Designing a minibinder against a Nitrospirota ferredoxin subunit

The target is the non-heme iron oxygenase ferredoxin subunit from Nitrospirota.

Target sequence: MARFIRIAAVEEVGEPGSVITASDGDHEYAIANIDGTYHVIDNDCIHQGGPLGLGTLNDGIIECPWHAWQFDAKTGACLTRTGTGVKCYDVKIEDGEIKIAIP

Starting binder sequence: SEEEQIIRRMERKFERDMEMVREGRESKSFYRRFIDRYLAYMKRYYEKSDDPELYRRIYEAAKVVLRELEEEVQ

Predicted structure:
């Protein structure tokens, strides 16, 4: 019984190449704009909880601002420690709002 | 040191985003929202972390940098 929740407006994310944090009240997400398409993963880096949405986004790769661990922004896969990653969410855009599927 | 590296990475991010605003590639309101979110996140994090003193110092360093930039974004 999946449902979609709104976590941000598309204009809050900014231009392609930008990444931000967003919250649904208790959970933090990282939102990446890759060539006009929006991707959402968990914000907490698996290393020590660093904020992925406050890092940098280059060529679809988010680099955590704390220890430079790298993640595929489209899938959540950790490139620094292969075989690990963070959760990636299904996204839909409605009326300029970014929504993600929650179980 | 770990602290210095974290601060340097965050400073590079701040400078990159401010440069986009100066070039007209991003809005001042976007950068203002980024600053607010960054400070709120760091404050929550150091209060909950298992090394709160390290992350408190990072939070204070971020505040100093962001106060200097705040005048440009209103």
């Amino acid at each position: 019984m999946a449902r979609f929740i709104r976590i941000a407006a598309v204009e809050e994310v900014g231009e392609p190449g930008s990444v931000i944090t967003a919250s649904d009240g208790d959970h933090e997400y990282a939102i990446a704009n890759i060539d006009g398409t929006y991707h959402v993963i968990d914000n907490d880096c698996i290393h020590q909880g660093g904020p992925l949405g406050l890092g940098t986004l280059n060529d679809g790769i988010i680099e955590c601002p704390w220890h430079a661990w790298q993640f595929d922004a489209k899938t959540g896969a950790c490139l620094t420690r292969t075989g690990t990653g963070v959760k990636c969410y299904d996204v839909k855009i409605e009326d300029g709002e970014i929504k993600i599927a929650i179980p | 040191s770990e602290e210095e590296q974290i601060i340097r990475r965050m400073e590079r991010k701040f400078e990159r985003d401010m440069e986009m605003v100066r070039e007209g590639r991003e809005s001042k309101s976007f950068y203002r929202r980024f600053i607010d979110r960054y400070l709120a996140y760091m404050k929550r994090y150091y209060e909950k972390s298992d090394d709160p003193e390290l992350y408190r110092r990072i939070y204070e360093a971020a505040k100093v940098v962001l106060r200097e930039l705040e005048e440009e974004v209103q």

All structures and outcomes here are computed predictions, judged at the binding interface, and none has been measured.

What happens when binder Phe34, in the second helix, is mutated to Trp? The starting design has no reliable pose, so its contacts are unknown. The modelled interface is about the same. The larger ring leaves the binder's placement uncertain, and the starting design is kept.

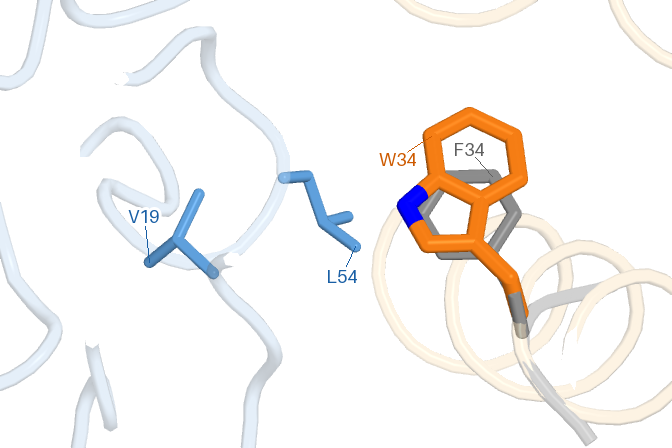
Phe34 to Trp near target Val19 and Leu54, with the old side chain gray, the new one orange and target residues blue. In every panel, a dashed line is a polar contact in that particular model; the text counts only contacts that most of the models share.

How does the starting design respond to Arg44 to Val, in the same helix and also without known contacts? The modelled interface deteriorates, and the mutation is dropped. The pose remains uncertain, so contacts cannot explain why, though valine generally suits helices less well than arginine.

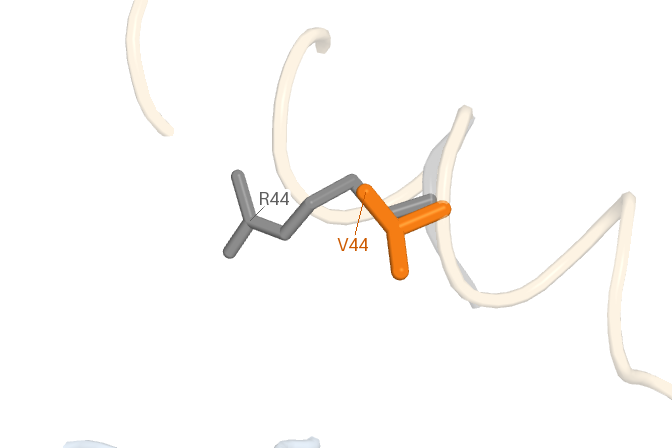
Arg44 to Val, with the old binder laid onto the new pose and no target residue close enough to draw.

What about Tyr41 to Asp, another second-helix position with no established partner? The modelled interaction gets stronger, and this becomes the best design so far. A credible pose emerges, with Asp41 resting against target Thr21 and hydrogen bonding to it. A short polar side chain probably fits here better than a bulky ring.

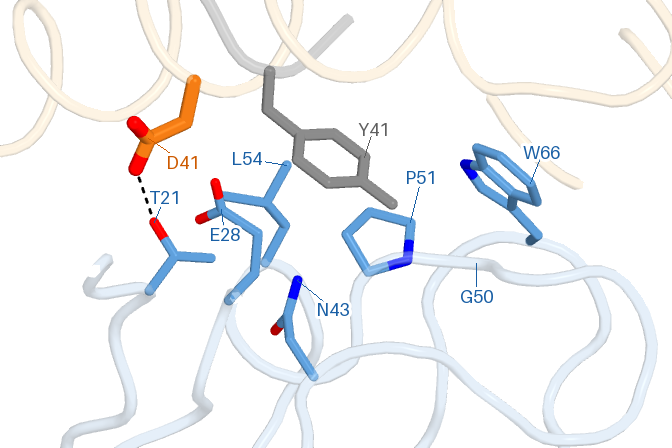
Tyr41 to Asp, with target residues including Thr21, Glu28 and Leu54.

What follows from pairing Glu2 to His with Tyr45 to Lys? Binder Glu2, in the first helix, hydrogen bonds to target His67. Binder Tyr45, in the second, hydrogen bonds to target Glu28 and Asn43 and lies against Glu28 and Pro51. The modelled interface deteriorates sharply, and both are discarded. The pose becomes unreliable, perhaps because two anchors change at once, but their effects cannot be separated.

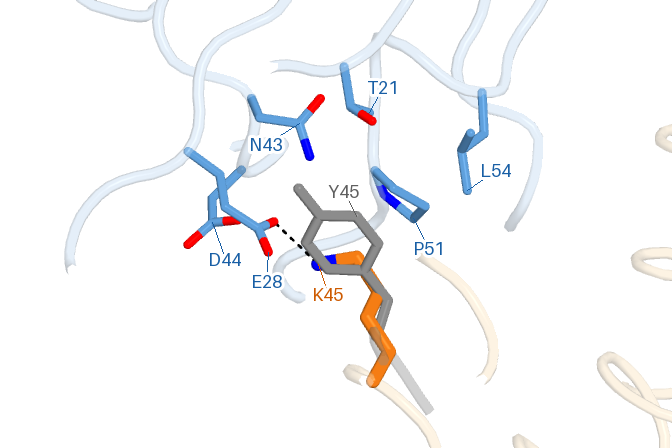
Tyr45 to Lys, with target residues including Glu28, Asn43, Asp44 and Pro51.

How do Arg16 to Gln and Met20 to Arg fare together in the first helix? Binder Arg16 hydrogen bonds to target Asn58 and the backbones of Gly17 and Leu57, while Met20 only grazes target Glu15, Pro16 and Ser18. The modelled interaction gets much stronger, and both join Asp41 in the best design so far. Gln16 keeps the Leu57 and Asn58 bonds and adds contact with target Thr56, while Arg20 takes over the Gly17 bond and rests on Ser18. Binder Glu26, Phe30 and Phe34 also gain contacts. Sharing the bonds between two residues may seat the binder better, though neither mutation can be credited alone.

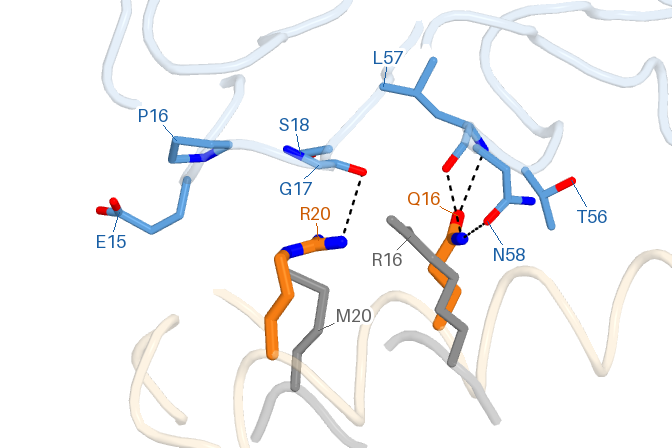
Arg16 to Gln and Met20 to Arg, with target Glu15 through Ser18 and Thr56 through Asn58.

What does Tyr55 to Phe do in the third helix, where the binder's ring lies against target Trp66? The modelled interaction gets weaker, so Tyr55 stays. Phenylalanine still meets Trp66, but binder Tyr45 loses packing with target Glu28, Asp44 and Gly50. The hydroxyl may help position the neighbouring helix.

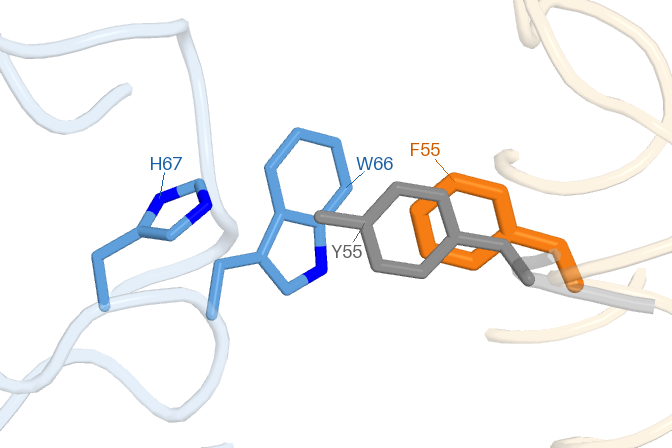
Tyr55 to Phe beside target Trp66 and His67.

What is the effect of Arg37 to Gln? This second-helix arginine forms a salt bridge with target Glu12 and a hydrogen bond to the Thr21 backbone. The modelled interface deteriorates, and Arg37 is retained. Glutamine only brushes Thr21, and binder Asp41 and Ser49 lose packing. The arginine's reach and positive charge probably both matter beside acidic Glu12.

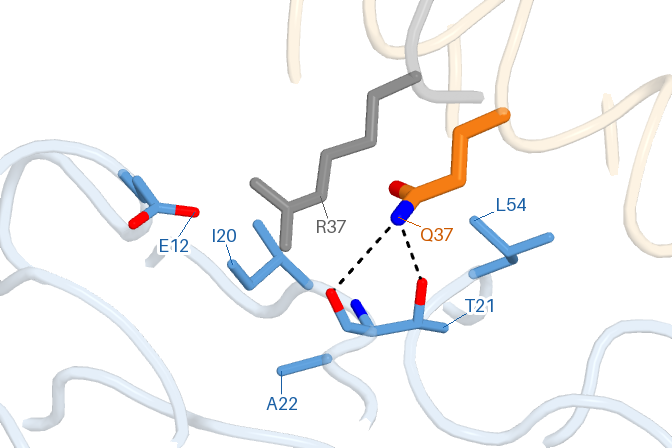
Arg37 to Gln, with target residues including Glu12, Ile20 and Thr21.

How does Glu26 to Ser play out in the binder's first loop? The glutamate touches target Gly14 and Glu15 and hydrogen bonds to the Glu15 backbone, with the two negative charges close together. The modelled interaction gets much weaker, so Glu26 remains. Serine hardly reaches Glu15, binder Tyr45 loses packing, and Lys48 loses its salt bridge to target Asp44. The glutamate's contacts apparently outweigh any repulsion.

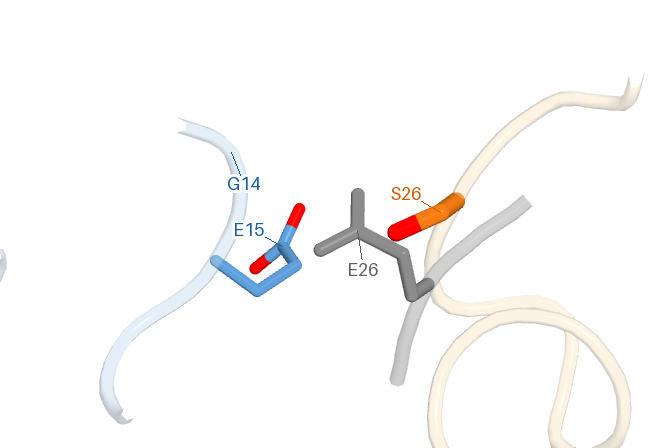
Glu26 to Ser beside target Gly14 and Glu15.

What does Tyr55 to Trp bring to the contact with target Trp66? The modelled interface deteriorates greatly, and the mutation is set aside. The Trp66 contact persists and binder Arg25 meets target Glu15, but binder Tyr45 loses packing with target Glu28 and Asp44, plus its Asp44 hydrogen bond. As with phenylalanine, a different ring seems to unsettle the neighbouring helix.

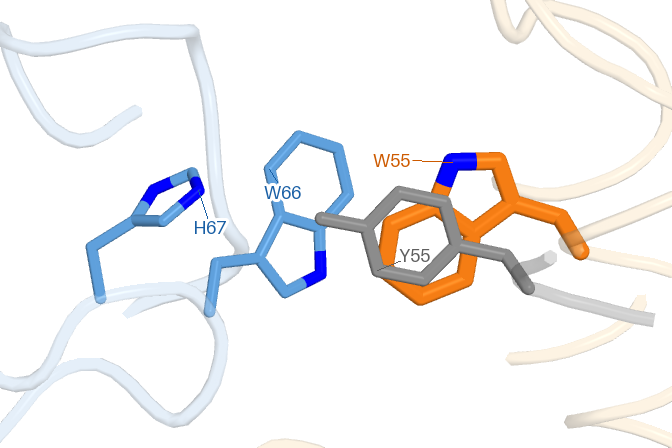
Tyr55 to Trp beside target Trp66 and His67.

And Ser49 to Gln, in the binder's second loop, where the serine also touches target Trp66? The modelled interaction is essentially unchanged, and Ser49 is kept. Glutamine maintains that contact. Binder Tyr38 gains a hydrogen bond to the target Leu54 backbone, while Gln16 loses one and Asp41 and Met42 lose packing, so the shifts may cancel.

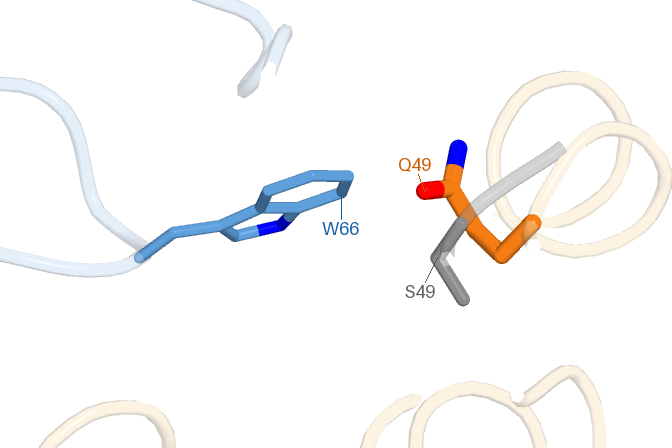
Ser49 to Gln beside target Trp66.

What comes of Arg20 to Tyr, where the arginine bonds to the target Gly17 backbone and rests on Ser18? The modelled interaction gets weaker, leaving Arg20 in place. Tyrosine instead touches target Glu15 and hydrogen bonds to the Pro16 backbone. Binder Tyr38 gains a bond, but Gln16, Phe30 and Met42 lose packing. A flexible hydrogen-bond donor that reaches Gly17 seems to suit this spot better.

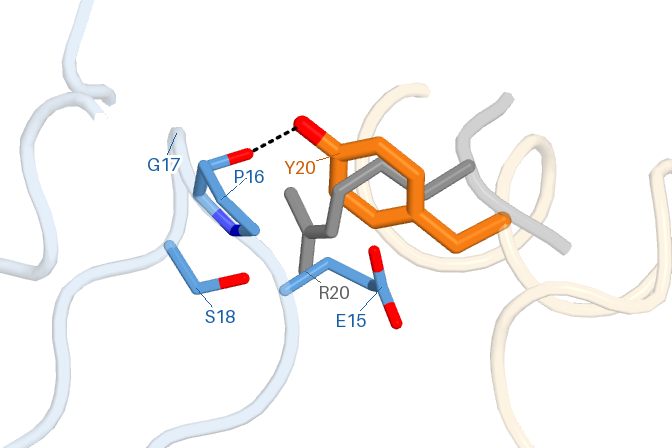
Arg20 to Tyr, with target Glu15, Pro16, Gly17 and Ser18.

How does the design take Glu2 to Gln, at the residue that hydrogen bonds to target His67? The modelled interface deteriorates markedly, and Glu2 stays. Glutamine makes only glancing contact with His67, and binder Met42 comes off target Leu54. Since the side chains are similar in size, the negatively charged carboxylate is probably what matters.

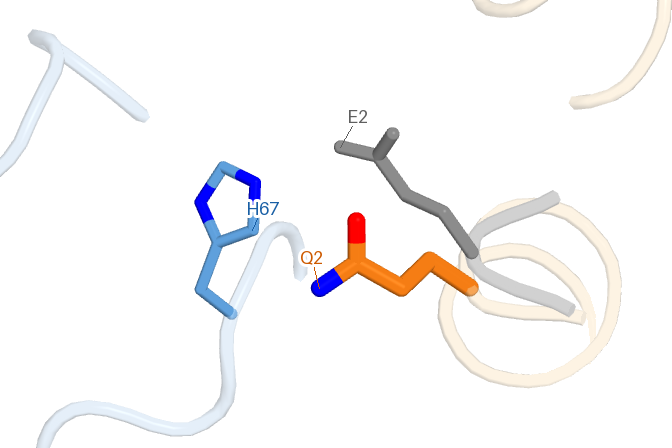
Glu2 to Gln beside target His67.

What results from Gln16 to His combined with Tyr55 to Val? Binder Gln16 touches target Thr56 and bonds to Asn58 and the Leu57 backbone, while Tyr55 leans on target Trp66. The modelled interaction gets far weaker, and neither is kept. No dependable pose remains. Disturbed hydrogen bonds, the missing ring or both could be responsible.

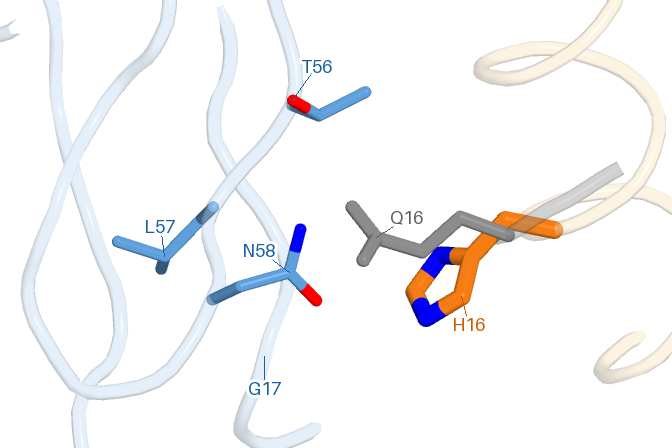
Gln16 to His, with target Gly17, Thr56, Leu57 and Asn58.

Where does Arg9 to Met with Tyr55 to Asp lead? Binder Arg9, in the first helix, hydrogen bonds to the backbones of target Pro65 and Trp66 and lies against Pro65, His67 and Ala68. Tyr55 contacts Trp66. The modelled interface deteriorates severely, and the pair is dropped. Met9 still touches Pro65 and Ala68 but cannot donate those bonds, and Asp55 has no stable target contact. Binder Tyr38 gains a bond, while Glu26, Phe34 and Asp41 lose packing. Either mutation could drive the decline.

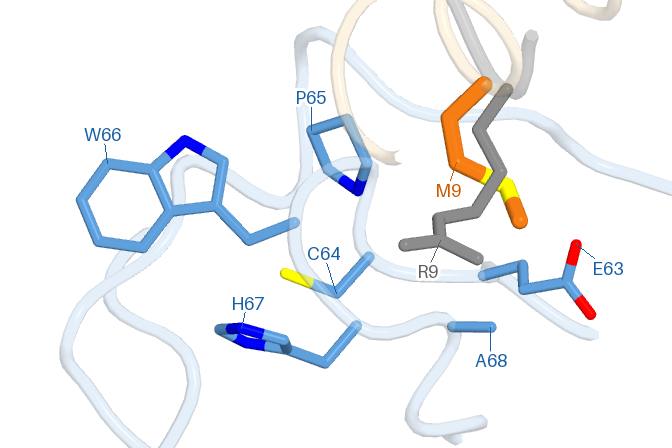
Arg9 to Met, with target Glu63 through Ala68.

What about Arg9 to Lys alongside Asp41 to Glu? Binder Arg9 bonds to the target Pro65 and Trp66 backbones, and Asp41 bonds to target Thr21 and touches Leu54. The modelled interaction gets much weaker, so both mutations are discarded. The binder's placement becomes uncertain. Both charges are preserved, suggesting that side-chain shape or length matters at one or both positions.

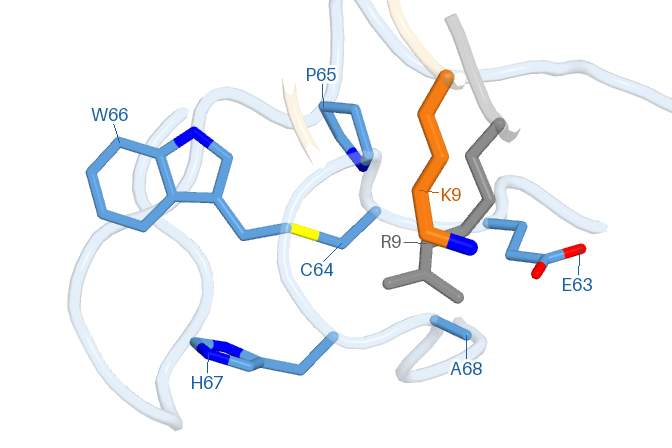
Arg9 to Lys, with target Glu63 through Ala68.

What does Met10 to Leu do at a first-helix position with no consistent target contact? The modelled interface improves, and the mutation is carried forward. Leu10 settles against target Leu54 and Pro65, where its branched nonpolar side chain probably fits well. Binder Phe30 and Arg37 gain packing on target Glu11 and Ile20 respectively, although binder Lys13 and Glu26 give up some contacts.

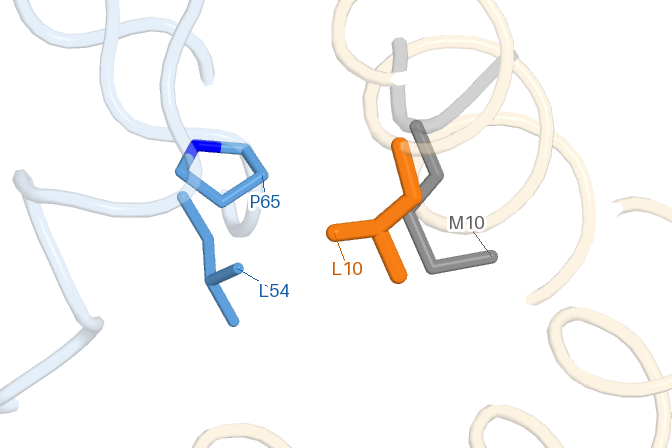
Met10 to Leu beside target Leu54 and Pro65.

The best design overall carries Met10 to Leu, Arg16 to Gln, Met20 to Arg and Tyr41 to Asp. Its pose is predicted with confidence, and its modelled interaction is far stronger than the starting design's.

Final binder sequence: SEEEQIIRRLERKFEQDMERVREGRESKSFYRRFIDRYLADMKRYYEKSDDPELYRRIYEAAKVVLRELEEEVQ

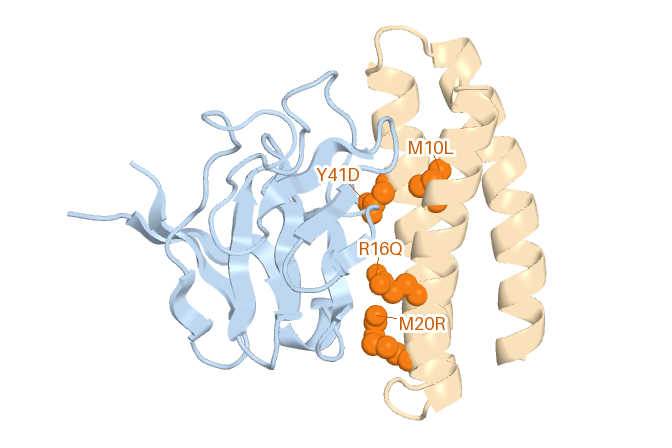
The final complex, with the target pale blue, the binder pale orange and side chains that differ from the start as orange spheres.

Along the binder's first helix, the predictions favor a carboxylate at position 2 for target His67 and a branched nonpolar leucine at 10 for Leu54 and Pro65. Arg9, Gln16 and Arg20 supply hydrogen bonds to exposed target backbone, although positions 9 and 16 were only changed in pairs. Further along, the predictions favor glutamate at 26 against target Glu15, arginine at 37 for Glu12, a short polar aspartate at 41 beside Thr21, and tyrosine at 55 against Trp66. In the final model, binder Phe30 and Phe34 cover target Val13, Tyr45 spreads over Gly49 to Pro51 and its surroundings, and Arg12, Arg44 and Lys48 pair with target Glu63, Glu28 and Asp44.

The predictions argue against neutralizing binder Glu2 or Arg37, shortening Glu26, putting tyrosine at 20 or 41, or exchanging Tyr55 for another ring. Even a swap that keeps its own contact can cost others elsewhere in the modelled interface.